# Redesigning a nanobody against ribosomal protein uL29

The target is large ribosomal subunit protein uL29, possibly just one domain of it.

Target sequence, numbered from its first residue: MKPQEIRDLSVEEIAQRIEEDERELSRLAFQQAIAGLENPLILRTIRREVARLKTILNEKETEATEASASA

Starting nanobody, also numbered straight along the chain: QVQLVESGGGLVQPGGSLRLSCAASGIIFKYYFVGWYRQAPGKQRELVARSGILGSTKYADSVKGRFTISRDNDKSTVYLQMNSLKPEDTAVYYCNILGVGGRVSDYYESWGQGTQVTVSS

A model of the two together, with the target as the first chain:
């Protein structure tokens, strides 16, 4: 997903996607260890998406806590 | 409807310890930023500690190394372990949750009623 598409999601939606992607990473990492992967680049792709999701989630936390503090 | 119930406050001597608890209901707790704020008489409310959804923590400089925030998502509860308490820590401590919507920048938060912590000899 592009960063702007992620920013349109709620924190709940972002967190759910992180949970889903991390479960998939665990499954694929285990499969790679046992028998290898058909597309080994998929791990990098999912890891990059998880990193982007986490970054934007942290940005939303910071923005929200700053807005709350100024009220 | 969200409800936050704080407990664990009280009177303690300098150097003592307290553990605050805040139980939440009416929300899916693991999707909320949670934290503790405090307000001393004549002062503005200040952040004490915050726990992010991904396990990150942030502390006020004045409590760093003495206070520890933790959360138990299965029990919908956030804790504040306060060690080495000082008279300066005397305040009403408030539990806070913060939810963040989509791009509309919809922030919604809820506060507990507060629990008094008094540190005096």
């Amino acid at each position: 997903m592009k960063p702007q598409e992620i920013r349109d999601l709620s924190v709940e939606e972002i967190a759910q996607r992180i949970e889903e992607d991390e479960r998939e990473l665990s499954r694929l990492a285990f499969q790679q260890a046992i028998a290898g992967l058909e597309n080994p680049l998929i791990l990098r792709t999912i890891r990059r998406e998880v990193a982007r999701l986490k970054t934007i989630l942290n940005e939303k936390e910071t923005e929200a806590t700053e807005a709350s503090a100024s009220a | 409807q969200v409800q936050l119930v704080e407990s664990g406050g009280g009177l303690v001597q300098p150097g003592g310890s307290l553990r605050l608890s805040c139980a939440a209901s009416g929300i899916i707790f693991k999707y909320y930023f949670v934290g503790w704020y405090r307000q001393a008489p004549g002062k503005q409310r200040e952040l004490v500690a915050r726990s992010g959804i991904l396990g990150s923590t942030k502390y006020a400089d004045s409590v760093k190394g003495r206070f520890t925030i933790s959360r138990d998502n299965d029990k919908s509860t956030v804790y504040l372990q306060m060690n080495s308490l000082k008279p300066e820590d005397t305040a009403v401590y408030y539990c806070n949750i913060l939810g963040v919507g989509g791009r509309v920048s919809d922030y919604y938060e809820s506060w507990g009623q507060g629990t008094q912590v008094t540190v005096s000899s």

Every structure, contact and ranking described here was computed; none has been measured in a laboratory.

## 1. Positions 54 and 103

What happens when leucine 54 to tyrosine, in CDR2, is paired with arginine 103 to proline, in CDR3?

Prediction: The candidate ranks better and becomes the working design. Leu54 rested against the target's Ile18, Lys54 and Leu57; Tyr54 keeps all of these and adds the target's Ala15. Arg103 lay against the target's Asp8, whereas Pro103 only grazes Arg7, Asp8 and Lys60. The larger aromatic side chain probably covers more of the target, but the pair cannot be separated here.

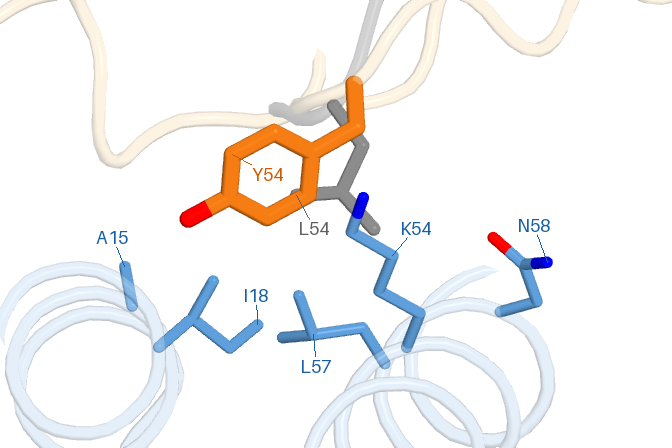
Leucine 54 (gray) to tyrosine (orange) in the binder, with the target's Ala15, Ile18, Lys54, Leu57 and Asn58 in blue. Here and below, any dashes link polar atoms that lie close in one sampled model; a bond that most other predictions lack is treated as absent in the text.

## 2. Positions 56 and 103

How does the working design respond to serine 56 to leucine in CDR2 together with proline 103 to isoleucine in CDR3?

Prediction: It ranks far worse, so the working design stays. Ser56 touched the target's Asn58 and Glu61 lightly; Leu56 sits more firmly on Asn58. Ile103 has no steady contact with the target. Nearby, binder Ile53 loses the target's Val11 and Arg50 loses its hydrogen bond to Thr65. Those losses fit the ranking, but do not show which substitution is responsible.

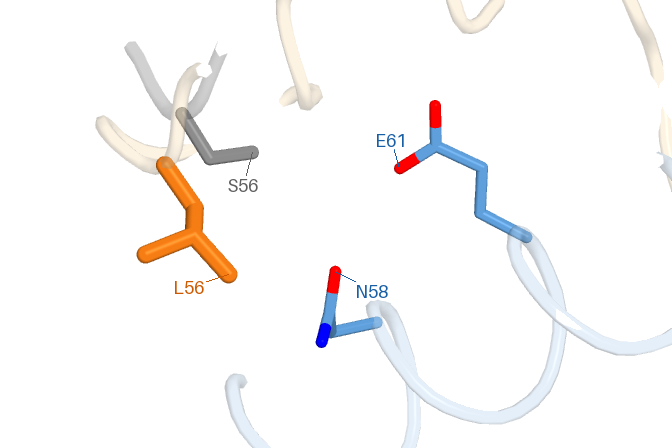
Serine 56 to leucine in the binder, beside the target's Asn58 and Glu61.

## 3. Positions 31 and 33

Can CDR1 take tyrosine 31 to phenylalanine along with phenylalanine 33 to aspartate?

Prediction: This candidate falls far below the working design, which is kept. Tyr31 rested on the target's Glu12 and Ala15, and Phe33 on Val11 and Glu61. With both changed, the model gives no reliable placement, so there are no new contacts to read. A likely problem is Asp33, which would bring negative charge close to the target's Glu61 and offer little to Val11.

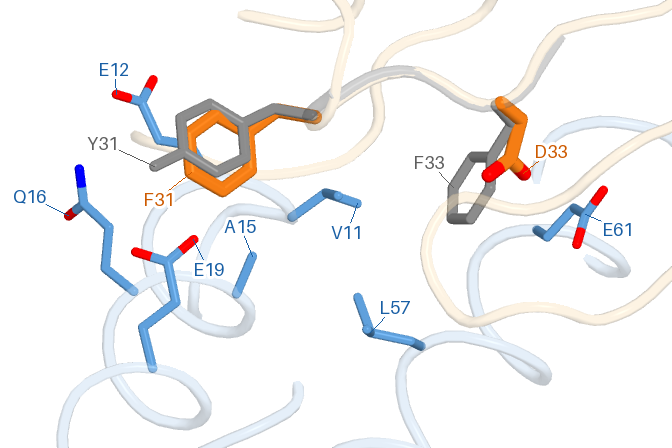
Tyrosine 31 to phenylalanine and phenylalanine 33 to aspartate, laid onto the earlier pose, with the target's Val11, Glu12, Ala15, Gln16, Glu19, Leu57 and Glu61.

## 4. Positions 54 and 102

What if tyrosine 54 returns to leucine while glycine 102, in CDR3, becomes serine?

Prediction: The ranking is far worse, and the working design is unchanged. Leu54 still meets the target's Ile18, Lys54 and Leu57 but gives up Ala15. Gly102 had used its backbone to hydrogen-bond the target's Lys60; Ser102 instead uses its side chain to reach the backbone of the target's Asp8. The smaller residue at 54 may contribute, though the swapped hydrogen bond could matter as much.

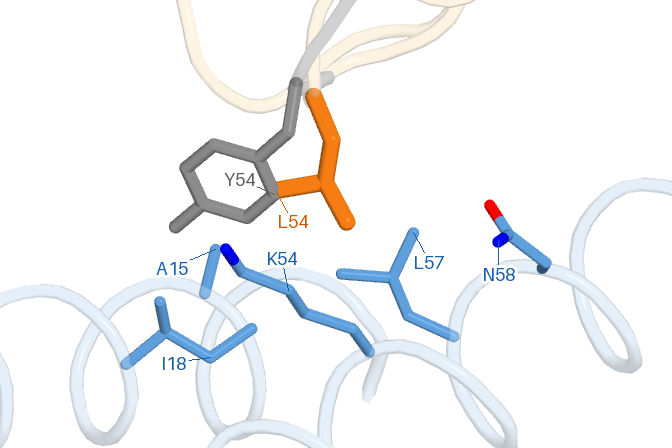
Tyrosine 54 to leucine in the binder, with the target's Ala15, Ile18, Lys54, Leu57 and Asn58.

## 5. Positions 33 and 53

Would two conservative-looking substitutions, phenylalanine 33 to tyrosine in CDR1 and isoleucine 53 to valine in CDR2, be tolerated?

Prediction: Far worse again, with the working design retained. Both original side chains lean on the target's Val11, and Phe33 also meets Glu61. The new complex has no dependable pose. Tyrosine's added hydroxyl and valine's smaller size may each weaken this greasy contact, but the pair leaves their shares unknown.

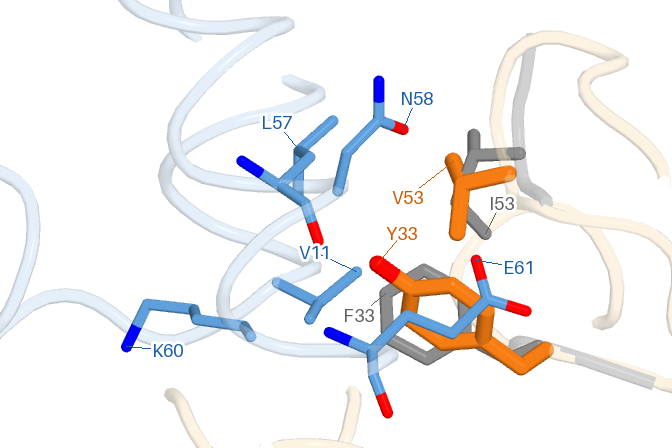
Phenylalanine 33 to tyrosine and isoleucine 53 to valine, laid onto the earlier pose, with the target's Val11, Leu57, Asn58, Lys60 and Glu61.

## 6. Positions 33 and 101

How does phenylalanine 33 to histidine in CDR1 fare beside glycine 101 to glutamine in CDR3?

Prediction: The candidate ranks far worse and is set aside. Phe33 had contacted the target's Val11 and Glu61, while Gly101 only skimmed Ser10. Neither replacement can be placed with confidence. Histidine is more polar than phenylalanine, which plausibly suits Val11 less well; the effect of Gln101 remains unclear.

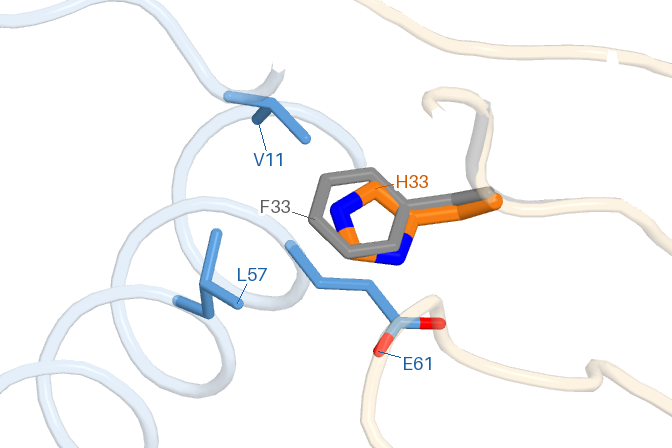
Phenylalanine 33 to histidine, laid onto the earlier pose, with the target's Val11, Leu57 and Glu61.

## 7. Positions 52 and 98

What do glycine 52 to asparagine, in CDR2, and leucine 98 to serine, in CDR3, do together?

Prediction: They rank far worse than the working design, which carries on. Gly52 made only slight contact with the target's Glu61, but Leu98 sat against Ala64 and Thr65. No trustworthy pose emerges for the new pair. Serine is smaller and more polar than leucine, so it probably fills the space beside Ala64 less well.

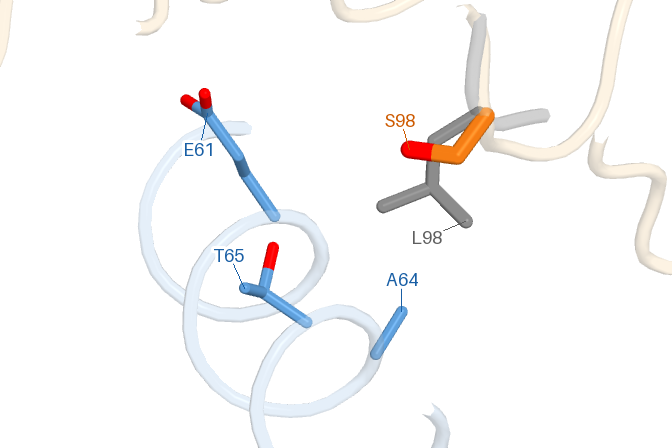
Leucine 98 to serine, laid onto the earlier pose, with the target's Glu61, Ala64 and Thr65.

## 8. Positions 52 and 103

Does glycine 52 to lysine in CDR2, with proline 103 to leucine in CDR3, make use of the target's nearby acid?

Prediction: Lys52 does rest against the target's Glu61, yet the candidate ranks far worse and the working design stands. Leu103 just grazes Lys60, without Pro103's light touches on Arg7 and Asp8. Binder Tyr31 gains a hydrogen bond to the target's Glu19, but Ile53 loses Val11 and Leu98 loses Thr65. The new contact between opposite charges apparently does not offset changes elsewhere.

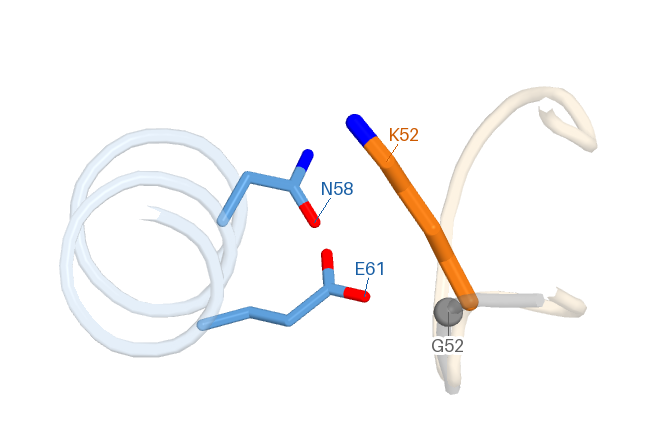
Glycine 52 to lysine in the binder, near the target's Asn58 and Glu61.

## 9. Positions 58 and 100

What follows from lysine 58 to arginine in CDR2 and valine 100 to leucine in CDR3?

Prediction: A far worse ranking follows, leaving the working design in place. Lys58 hydrogen-bonded the target's Thr62; Arg58 instead meets Gln16 and forms a salt bridge with Glu19. Val100 lay on Val11 and paired with it backbone to backbone, while Leu100 contacts Leu9 and Arg17. The whole binder sits differently, perhaps because the larger leucine does not fit the original spot, though Arg58 could also be involved.

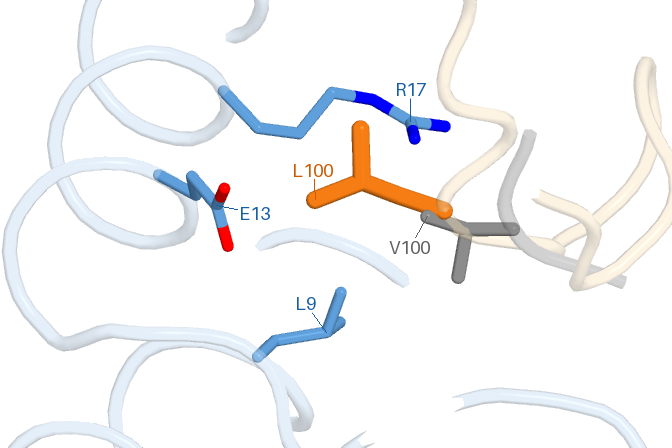
Valine 100 to leucine, with the old binder laid onto the new pose, near the target's Leu9, Glu13 and Arg17.

## 10. Positions 56 and 101

How does serine 56 to valine in CDR2 combine with glycine 101 to phenylalanine in CDR3?

Prediction: It ranks better, and this candidate becomes the working design. The direct contacts are modest: Val56 lightly touches the target's Asn58, without Ser56's touch on Glu61, and Phe101 skims Ser10 just as Gly101 did. Binder Phe33 gains Leu57, but Lys30 loses its salt bridge with Glu19 and Arg50 its hydrogen bond to Thr65. These contacts do not clearly explain the gain.

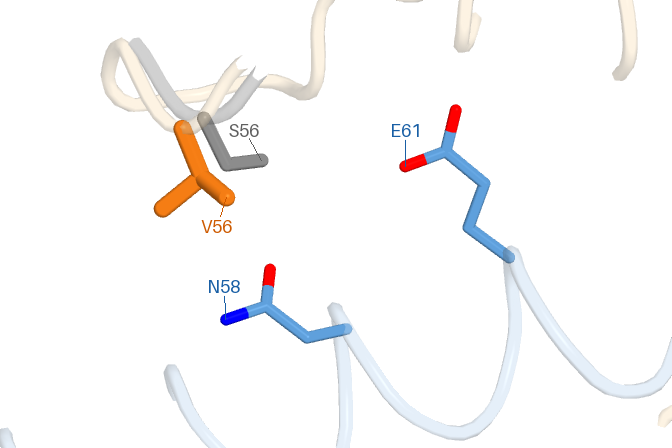
Serine 56 to valine in the binder, beside the target's Asn58 and Glu61.

## 11. Positions 54 and 101

What if tyrosine 54 goes to leucine and phenylalanine 101 goes back to glycine?

Prediction: The candidate drops far below the working design, which is kept. Tyr54 contacted the target's Ala15, Ile18, Lys54 and Leu57, and its side chain hydrogen-bonded the backbone of Ala15. Leu54 keeps only Lys54 and Leu57. Position 101 merely brushes Ser10 either way. Leucine cannot make that side-chain hydrogen bond, a plausible part of the drop, though not an isolated one.

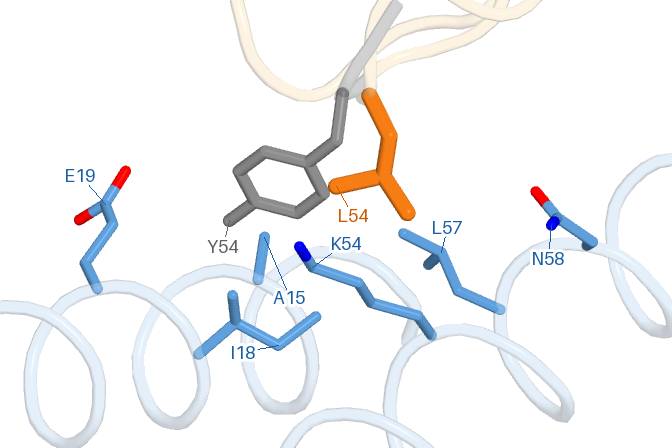
Tyrosine 54 to leucine in the binder, with the target's Ala15, Ile18, Glu19, Lys54, Leu57 and Asn58.

## 12. Positions 31 and 33

Can lysines serve in CDR1, with tyrosine 31 to lysine and phenylalanine 33 to lysine?

Prediction: They rank far worse, and the working design holds. Tyr31 lay on the target's Glu12 and Ala15, and Phe33 on Val11, Leu57 and Glu61. The lysine version has no dependable pose. Although acids are nearby, charged side chains probably make poor substitutes against Val11 and Leu57.

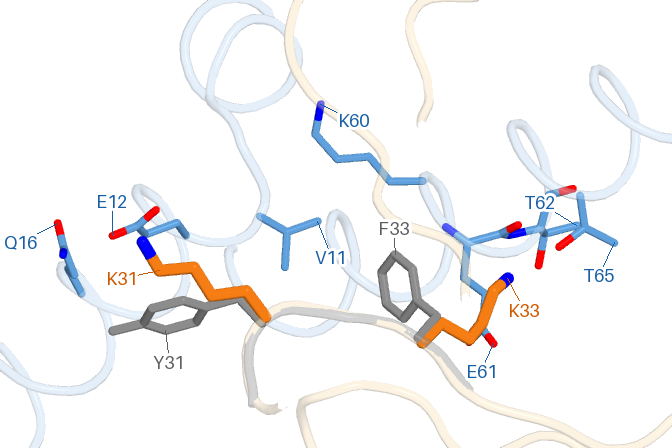
Tyrosine 31 and phenylalanine 33, both to lysine, laid onto the earlier pose, with the target's Val11, Glu12, Gln16, Lys60, Glu61, Thr62 and Thr65.

## 13. Positions 103 and 107

How do two CDR3 substitutions, proline 103 to asparagine and tyrosine 107 to valine, perform together?

Prediction: Far worse, so nothing is carried forward. Pro103 rested on the target's Asp8; Asn103 only grazes Arg7, Asp8 and Lys60. Tyr107 covered Ala67 and Ser68, while Val107 scarcely reaches Ala64. The smaller valine likely leaves that end of the site less covered, but Asn103 may share the blame.

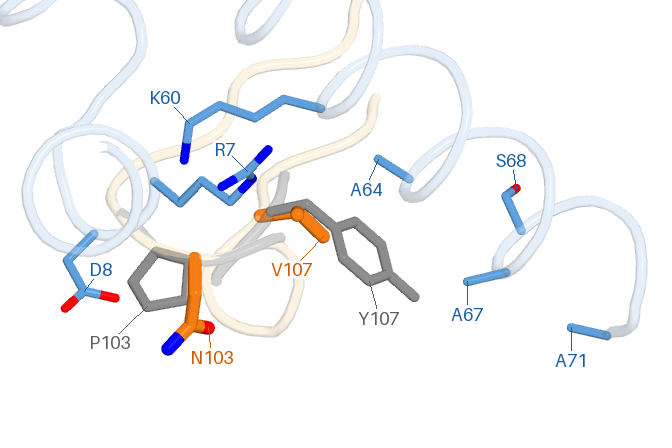
Proline 103 to asparagine and tyrosine 107 to valine, with the target's Arg7, Asp8, Lys60, Ala64, Ala67, Ser68 and Ala71.

## 14. Positions 50 and 52

What does CDR2 do with arginine 50 to serine and glycine 52 to phenylalanine?

Prediction: The pair ranks far worse, and the working design remains. Arg50 formed a salt bridge with the target's Glu61, which Ser50 only grazes. Phe52 gains Val11 and Leu57, but binder Ile53 loses Val11 and Phe33 loses Leu57. Serine has no charge to answer Glu61, a likely cost, while Phe52 seems to replace existing contacts more than extend them.

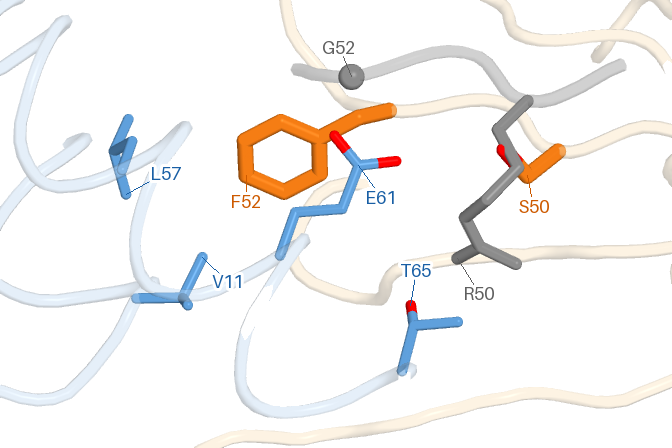
Arginine 50 to serine and glycine 52 to phenylalanine, with the target's Val11, Leu57, Glu61 and Thr65.

## 15. Positions 50 and 102

Can arginine 50 to glycine in CDR2 be combined with glycine 102 to alanine in CDR3?

Prediction: This too ranks far worse, and the working design is unaltered. Arg50 held the target's Glu61 in a salt bridge, and Gly102 hydrogen-bonded Lys60 through its backbone. The altered binder has no reliable pose. Removing the positive charge opposite Glu61 is a probable factor; whether Ala102 adds to it cannot be told.

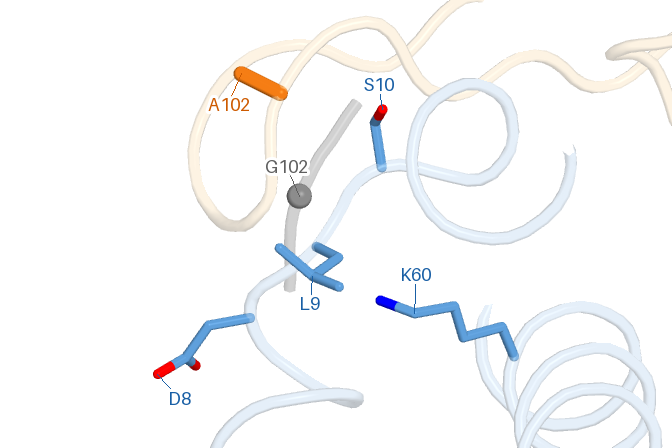
Glycine 102 to alanine, laid onto the earlier pose, with the target's Asp8, Leu9, Ser10 and Lys60.

## 16. Positions 54 and 107

What becomes of tyrosine 54 to histidine in CDR2 with tyrosine 107 to phenylalanine in CDR3?

Prediction: The candidate ranks worse, though not far worse, and the working design stays. His54 keeps the target's Ile18 but loses Ala15, Lys54 and Leu57, along with the hydrogen bond to Ala15's backbone. Phe107 still covers Ala67 and Ser68. The smaller ring at 54 probably reaches less of the surface.

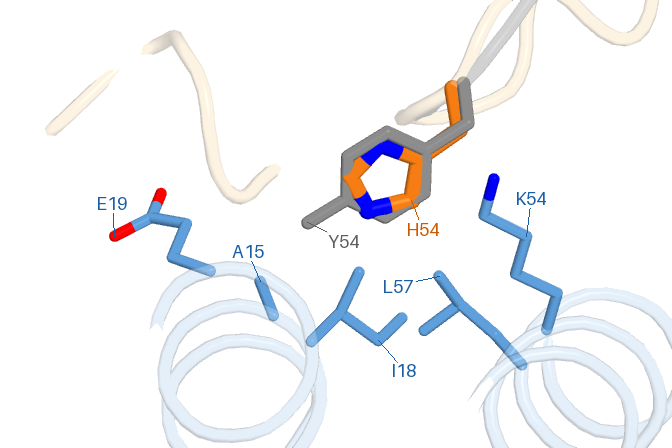
Tyrosine 54 to histidine in the binder, with the target's Ala15, Ile18, Glu19, Lys54 and Leu57.

## 17. Positions 50 and 100

How does arginine 50 to aspartate in CDR2 go with valine 100 to methionine in CDR3?

Prediction: The result is far worse, and the working design is not replaced. Arg50 formed a salt bridge with the target's Glu61; Val100 rested on Val11 and paired with its backbone. No reliable pose remains. Asp50 would put like charge opposite Glu61, a likely source of repulsion, though Met100 may also contribute.

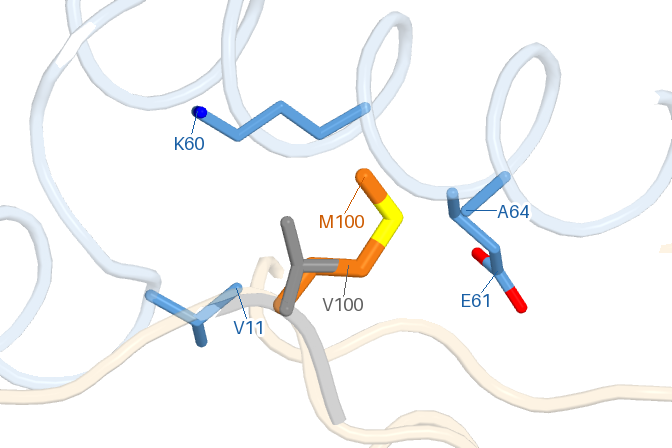
Valine 100 to methionine, laid onto the earlier pose, with the target's Val11, Lys60, Glu61 and Ala64.

## The overall best

The tenth candidate is the overall best, and is predicted to rank far better than the starting nanobody. It carries Tyr54, Val56, Phe101 and Pro103.

Final design: QVQLVESGGGLVQPGGSLRLSCAASGIIFKYYFVGWYRQAPGKQRELVARSGIYGVTKYADSVKGRFTISRDNDKSTVYLQMNSLKPEDTAVYYCNILGVFGPVSDYYESWGQGTQVTVSS

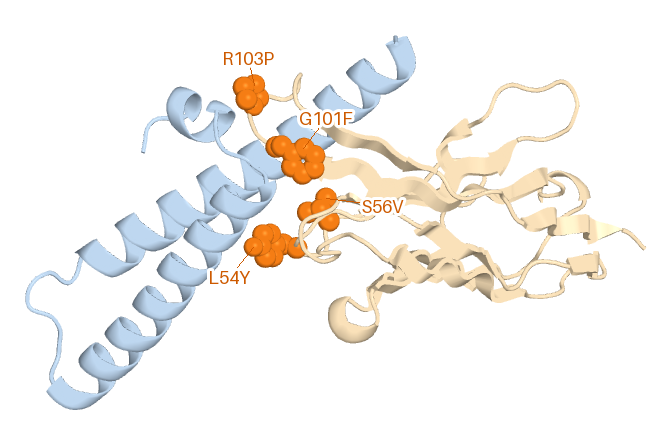
The whole final complex, target in pale blue and binder in pale orange, with the side chains that differ from the start as orange spheres.

## What this target wants from a binder

The predictions favor a greasy center edged by charge. Phe33 and Ile53 meet the target's Val11, and Phe33 also reaches Leu57. Every replacement tried at 33 was more polar, and all ranked far worse, though always with a partner substitution. Val100 also seems best kept: leucine and methionine both came with far worse rankings, again in pairs.

Position 54 favors tyrosine, which is large, aromatic and able to hydrogen-bond Ala15's backbone. Leucine and histidine both accompanied declines. Position 50 favors arginine opposite Glu61; neutral or negative replacements ranked far worse in every pair. At the far end, Leu98 and Tyr107 cover Ala64 through Ser68, where small or polar replacements look risky.

Glycine appears the safer choice at 52 and 102, and proline at 103, although no substitution there was tested alone. Val56 and Phe101 arrived together in the best design, and their contacts do not say why they help. Finally, a new charged contact is no guarantee: Lys52 met Glu61, and Arg58 bridged Glu19, in candidates predicted to be far worse. The predictions favor protecting the central contacts before adding new ones at the edge.